# Shaping a nanobody interface against a carboxymuconolactone decarboxylase family protein

A lysine projecting from a helix, with a second lysine and an arginine nearby, was the most distinctive residue of the site examined here. It belonged to the target, a carboxymuconolactone decarboxylase family protein from Bacteroidota, and the binder was a nanobody (VHH). All structures and binding outcomes below came from computation, and none was measured.

Target sequence: MKDKPPKRFQQFTEKYPEIAKAYFELGEAVHKAGPLDDRTRALVKIAISGASRQEGGFHAHVRKARMLGISKEEIQHVVLLSLPTLGFPTMMMLLSWVDDVFDKD

Starting nanobody: DVQLVESGGGLVQAGGSLRLSCAASGFTLIYDYMYWGRQAPGKGREWVSGIEPGTSDKAYASSVKGRFTISRDNAKNTLYLQMNNLKPEDTALYYCAREDVFGRRPSELYWGQGTQVTVSS

Modelled complex:
Amino acid sequence: MKDKPPKRFQQFTEKYPEIAKAYFELGEAVHKAGPLDDRTRALVKIAISGASRQEGGFHAHVRKARMLGISKEEIQHVVLLSLPTLGFPTMMMLLSWVDDVFDKD
Amino acid sequence: DVQLVESGGGLVQAGGSLRLSCAASGFTLIYDYMYWGRQAPGKGREWVSGIEPGTSDKAYASSVKGRFTISRDNAKNTLYLQMNNLKPEDTALYYCAREDVFGRRPSELYWGQGTQVTVSS
């Protein structure tokens, strides 16, 4: 399977290494800041990336949740919970993004 | 060009340890989602472990949790899988994978060629 390099992001981190460092240190600080366990963090990150329409991030968080033993049905329930807030077309799109991971893997 | 090259596989007795390496070129490994997967003969592929960019947020399949550790070395642009207390059921082709979540297109997985691990009685 052929992969294309992430040129824009890689170029950014090379040009602005101090910003990149600070950004990833913020992420680590946030990761360590509270008591949520791995399962809860994975489900929350699916919801956040979905609401933000970040397909790549959403796929990555669904894949992580699956590795943690979270079922497809539980992940789908996270997506269903978005319906009253995000609307039907967005919720259906997110369901399709869950299928992307489970059908490809 | 993006390449992932796995090494460190081999034959080991049950209870033993191995450390797999995945050398990356063409991208900066710490800034991507990176994974280890495996495929045993006659079985489908299964995910073993993953690590998020820039953080210590890691995931493990239940079958390996407590025995395997994923890590990376920024200076060497290399991903590792430390495998302890190996069992015959860990016998498989092990491969690393990269997920690019920041490209212009939906994310895609890039796989290495794999390194064979065989655990004998």

In the starting complex, that lysine, K64, faced the binder's second complementarity-determining region (CDR2), as did target R41 and K45. CDR1 lay against target residues including F24, A60 and H61, while CDR3 reached from target R63 towards the target's N-terminal segment. Each mutant was compared with the parent sequence, meaning the best design available when it was made.

## 1. G26Y

The CDR1 edit G26Y left predicted binding essentially unchanged and was not retained. Glycine had only grazed target Q10, and tyrosine did the same. The position seemed to have room for a large ring but little target surface for it to cover.

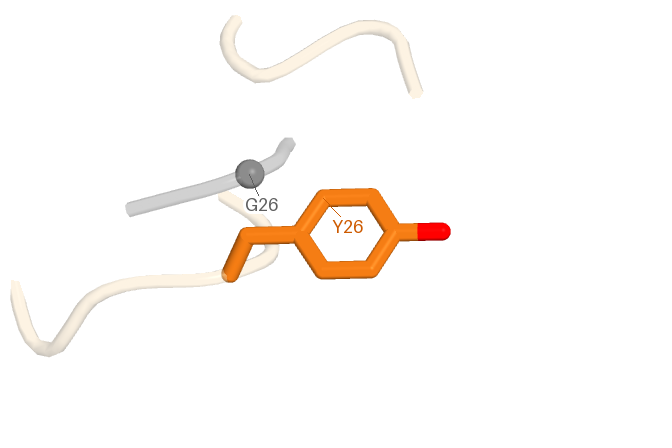
G26Y is shown with the old residue in gray and the new one in orange, with no target residue (blue in these close-ups) near enough to be drawn. Throughout, dashed lines are the polar contacts of just the one model drawn; only those that persist from model to model count as bonds in the text.

## 2. G54M

With G54M in CDR2, the mutant ranked worse, and the parent sequence stood. Glycine had made marginal contact with target F24 and E28, whereas the methionine mutant could not be placed reliably. A long side chain may have crowded the target helix or disturbed a loop shape suited to glycine.

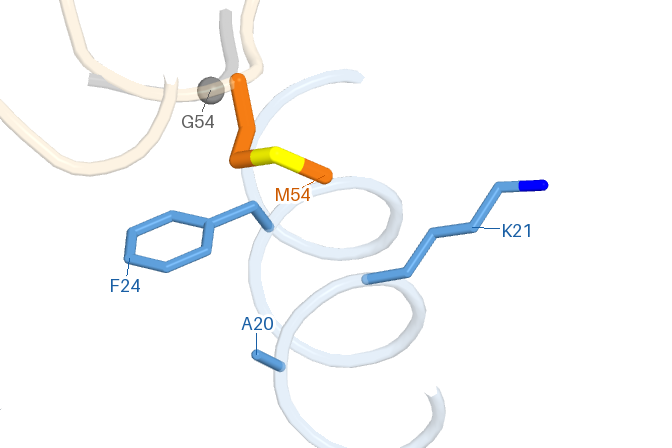
G54M is shown with target A20, K21 and F24.

## 3. E52F

E52F, also in CDR2, was predicted to diminish binding greatly and was discarded. The glutamate had formed salt bridges with target K45 and K64, which phenylalanine cannot make. No dependable pose emerged for the mutant, but the likely cost was that these lysines lost a negative partner and faced a bulky nonpolar ring instead.

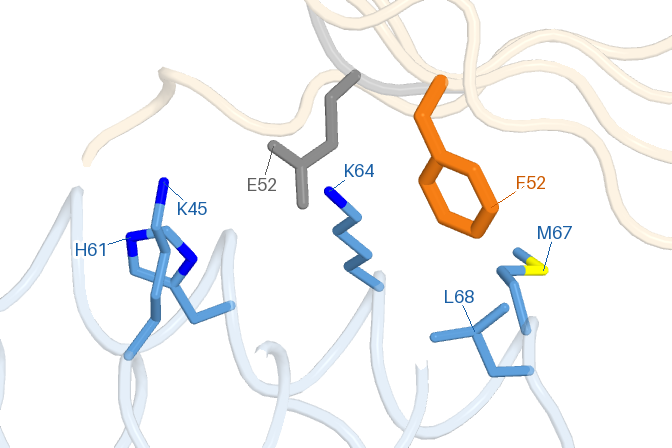
E52F is shown among target K45, H61, K64, M67 and L68.

## 4. R98Y

At the base of CDR3, R98Y ranked about level with the parent sequence and was not adopted. Arginine had brushed target P5 and P6, while tyrosine rested against target K7. Binder D32 gained a salt bridge to K7, and binder D100 packed against the same lysine. Target R63 gained packing from binder E99 but lost it from binder Y35 and W47, so the gains and losses may have cancelled.

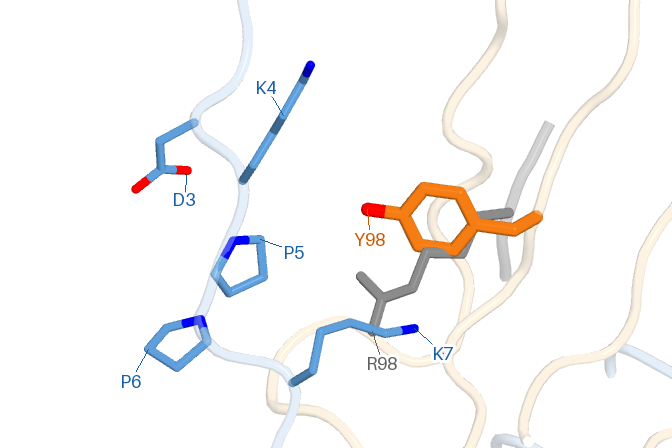
R98Y is shown beside target D3, K4, P5, P6 and K7.

## 5. I30N

The CDR1 edit I30N gave a better predicted binder, which became the parent sequence. Neither isoleucine nor asparagine held a steady contact with the target, and elsewhere binder P106 lost its packing against target E55. The contacts therefore did not explain the gain, although a polar amide may suit an exposed loop position better than a hydrophobic group.

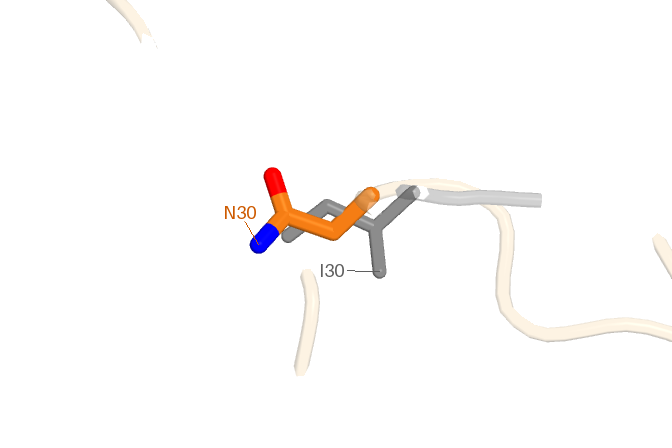
I30N is shown with no target residue close enough to be drawn.

## 6. L109I

The modelled interface improved with L109I in CDR3, and the edit was carried forward alongside I30N. Both isomers lay against target R63, and the backbone of binder G26 gained a hydrogen bond to target Q10. Because isoleucine branches closer to the backbone, it may have adjusted the seating of the nanobody while preserving a nonpolar contact.

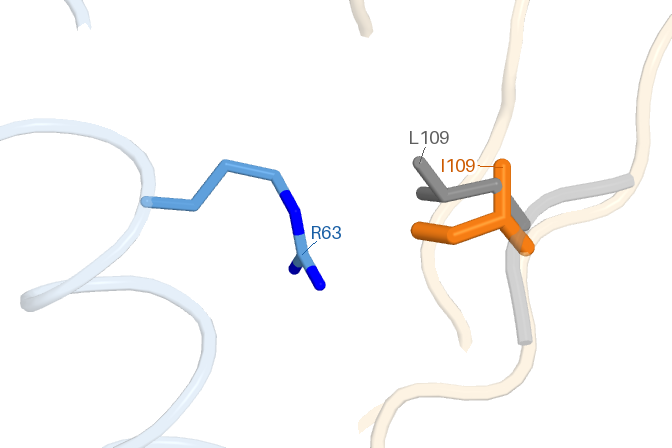
L109I is shown next to target R63.

## 7. D100Q

D100Q in CDR3 made no appreciable difference to the ranking, so the aspartate stayed. It had been only at the edge of contact with target K7, and glutamine found no steady partner. Binder G103 and R105 gained main-chain hydrogen bonds with target E55 and G56, respectively. These perhaps offset the separation of binder F102 from target F9 and of binder S107 from target H59.

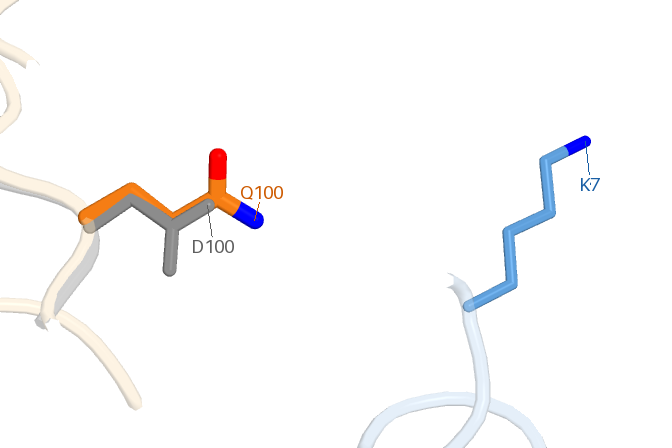
D100Q is shown with target K7.

## 8. E99W

The CDR3 edit E99W produced a far poorer predicted binder and was rejected. Glutamate had sat against target A60 and formed a salt bridge with target R63, whereas the mutant's placement was uncertain. Tryptophan both removed the charge and added considerable bulk, and either change could have been responsible.

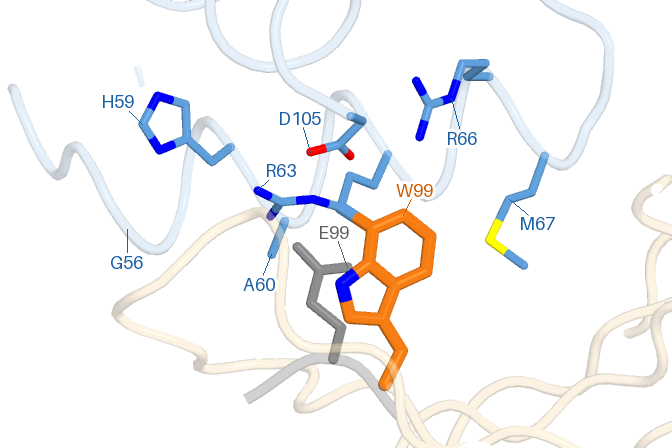
E99W is shown with nearby target residues, including G56, H59, A60 and R63.

## 9. D57S

The modelled interface deteriorated sharply with D57S in CDR2, and the parent sequence was kept. Aspartate had formed salt bridges with target R41, K45 and K64. Serine preserved the packing against target H31 but offered the basic cluster only a hydrogen bond to K64. Packing was also lost between binder Y33 and target H61, and between binder T55 and target G27. A neutral hydroxyl was apparently no substitute for a negative charge here.

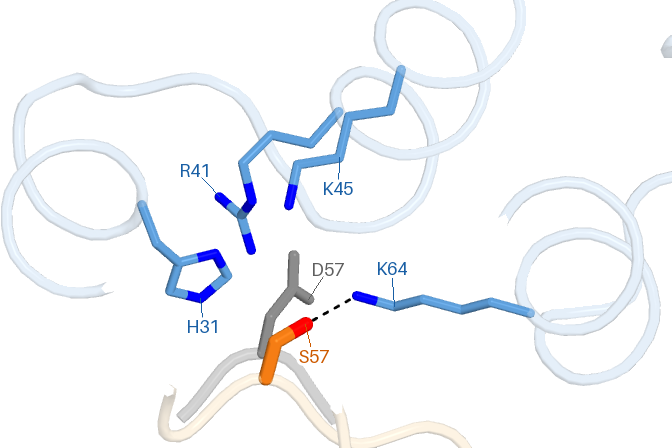
D57S is shown with target H31, R41, K45 and K64.

## 10. R98Y on the I30N+L109I parent sequence

Repeated in this background, R98Y ranked worse and was set aside. Arginine now lay near the like charge of target K7, and tyrosine replaced that pairing with packing against target K4 and K7. Binder D32 gained a salt bridge to K7, while binder F27 and Y110 met target Q10 and K4, respectively. These seemingly favorable contacts did not account for the decline.

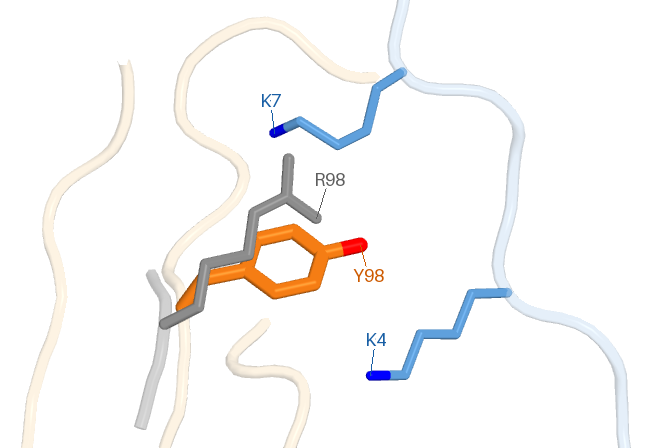
R98Y is shown beside target K4 and K7.

## 11. I109E

A large drop in predicted binding followed the CDR3 edit I109E, so isoleucine remained. It had rested against target R63, and although glutamate might in principle pair with an arginine, the mutant yielded no trustworthy pose. Taken with leucine and isoleucine, this suggested that the position needed a nonpolar surface, perhaps because binder E99 already supplied the arginine's countercharge.

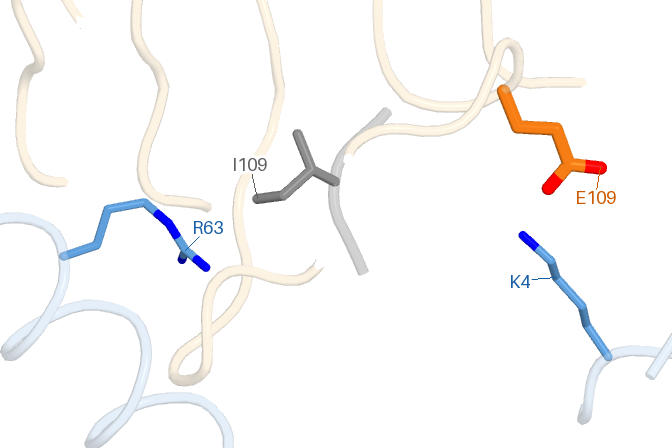
I109E is shown with target K4 and R63, with the mutant laid onto the earlier design's pose.

## 12. R104I

R104I in CDR3 was a poorer predicted binder than the parent sequence and went no further. Arginine had no persistent target contact, whereas isoleucine leaned against target R8. However, binder S107 lost both its hydrogen bond and its packing with target H59, suggesting that the new contact came at the price of a less favorable loop position.

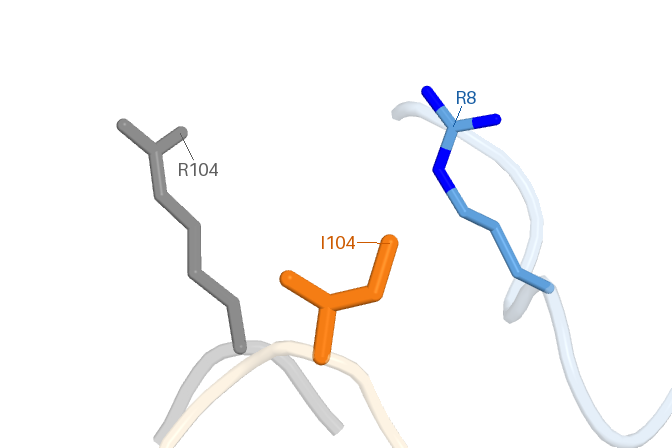
R104I is shown with target R8, with the old binder laid onto the new pose.

## 13. Y33W

Y33W in CDR1 was predicted to boost binding and joined I30N+L109I in the parent sequence. Tyrosine had packed against target A60 and H61 and made a hydrogen bond to the histidine. Tryptophan gave up that bond, kept the packing and extended it to target K64. Broader coverage of the helix by the indole ring probably outweighed the lost polar contact.

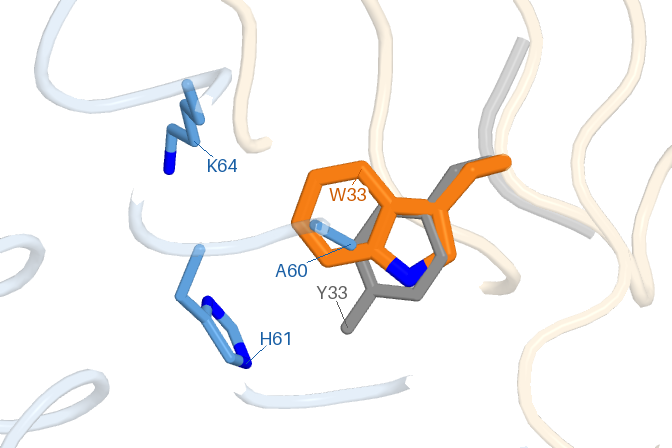
Y33W is shown against target A60, H61 and K64.

## 14. V101W

The mutant carrying V101W in CDR3 ranked better and became the parent sequence. Valine had lain against target G56 and G57, while tryptophan reached target F24 and formed a main-chain hydrogen bond with G57. Binder G103 also bonded to the backbone of target E55 and G56, and binder T55 met target H31.

In exchange, binder Y31 and E52 lost packing against target F9 and K64, respectively, and binder S107 lost its hydrogen bond to target H59. The aromatic contact and closer backbone pairing appeared to more than compensate.

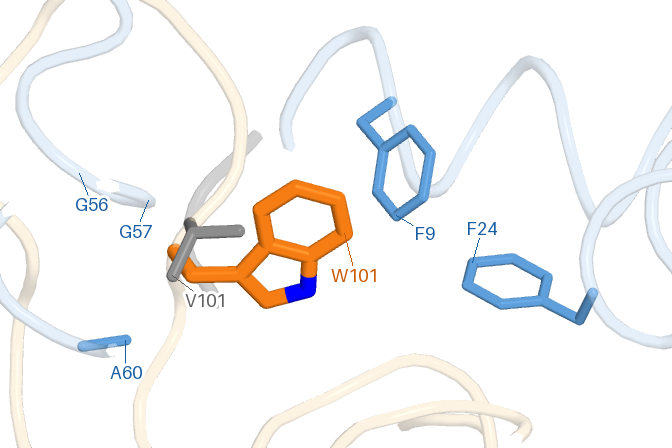
V101W is shown with target F9, F24, G56, G57 and A60.

## 15. F102S

The neighboring edit F102S was predicted to diminish binding and was not kept. Serine still touched target F9, as phenylalanine had, and binder Y31 regained contact with that residue. Yet binder D100 lost the salt bridge it had by then formed with target K7, and binder G103 lost its backbone bonds to target E55 and G56. The phenyl ring may thus have helped hold CDR3 in register.

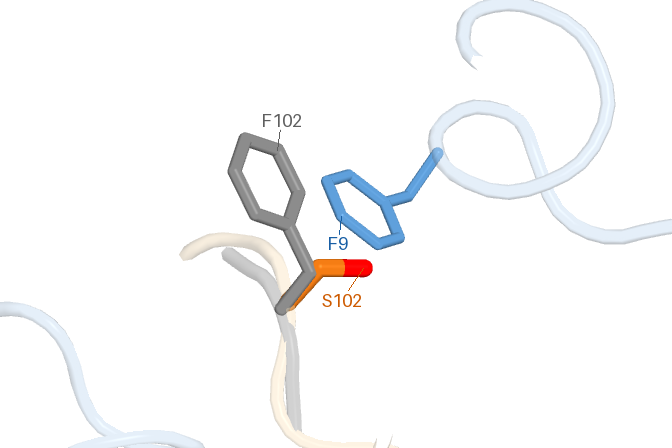
F102S is shown beside target F9.

## 16. G54S

With G54S in CDR2, the modelled interface deteriorated, and glycine was retained. Where glycine had scarcely reached target F24 and E28, serine hydrogen-bonded to their backbone and packed against F24. However, binder T55, A59 and I109 lost packing against target G27, K64 and R63, respectively. Since methionine had also ranked worse, the close approach or conformation of this loop probably favored having no side chain.

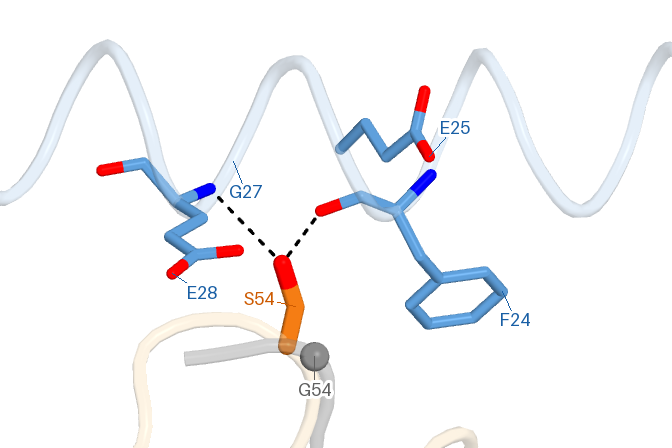
G54S is shown with target F24, E25, G27 and E28.

## The resulting design and the target's preferences

The best design overall was I30N+Y33W+V101W+L109I, which ranked far better than the start and had a confidently predicted interface.

Final nanobody: DVQLVESGGGLVQAGGSLRLSCAASGFTLNYDWMYWGRQAPGKGREWVSGIEPGTSDKAYASSVKGRFTISRDNAKNTLYLQMNNLKPEDTALYYCAREDWFGRRPSEIYWGQGTQVTVSS

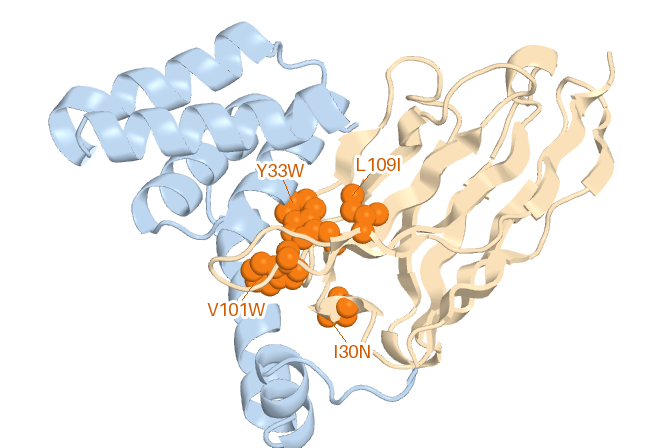
The whole final complex is shown with the target in pale blue, the binder in pale orange and the side chains that differ from the start as orange spheres.

Above all, the predictions favored acidic binder residues opposite the basic side chains of the target's helices. Binder E52 paired with target K45 and K64, binder D57 with those lysines and R41, and binder E99 with target R63. The uncharged replacement tried at each of these positions ranked far worse.

Around these charges, the predictions favored large aromatic and nonpolar side chains: binder W33 against target A60, H61 and K64, binder W101 against target F24, binder F102 against target F9, and binder I109 against target R63. Backbone pairing between CDR3 and target E55 to G57 accompanied this packing. Within the binder's loops, glycine was preferred at 54, asparagine over isoleucine at 30, and arginine over isoleucine at 104, for reasons that direct contacts showed less clearly.

By these predictions, a binder for this site should avoid neutralizing its acids at 52, 57 and 99, adding a side chain at 54, exchanging the ring at 102 for a small polar group, or placing an acid at 109. Extra contacts alone were a poor guide, since tyrosine at 98, isoleucine at 104 and serine at 54 all added some without improving predicted binding.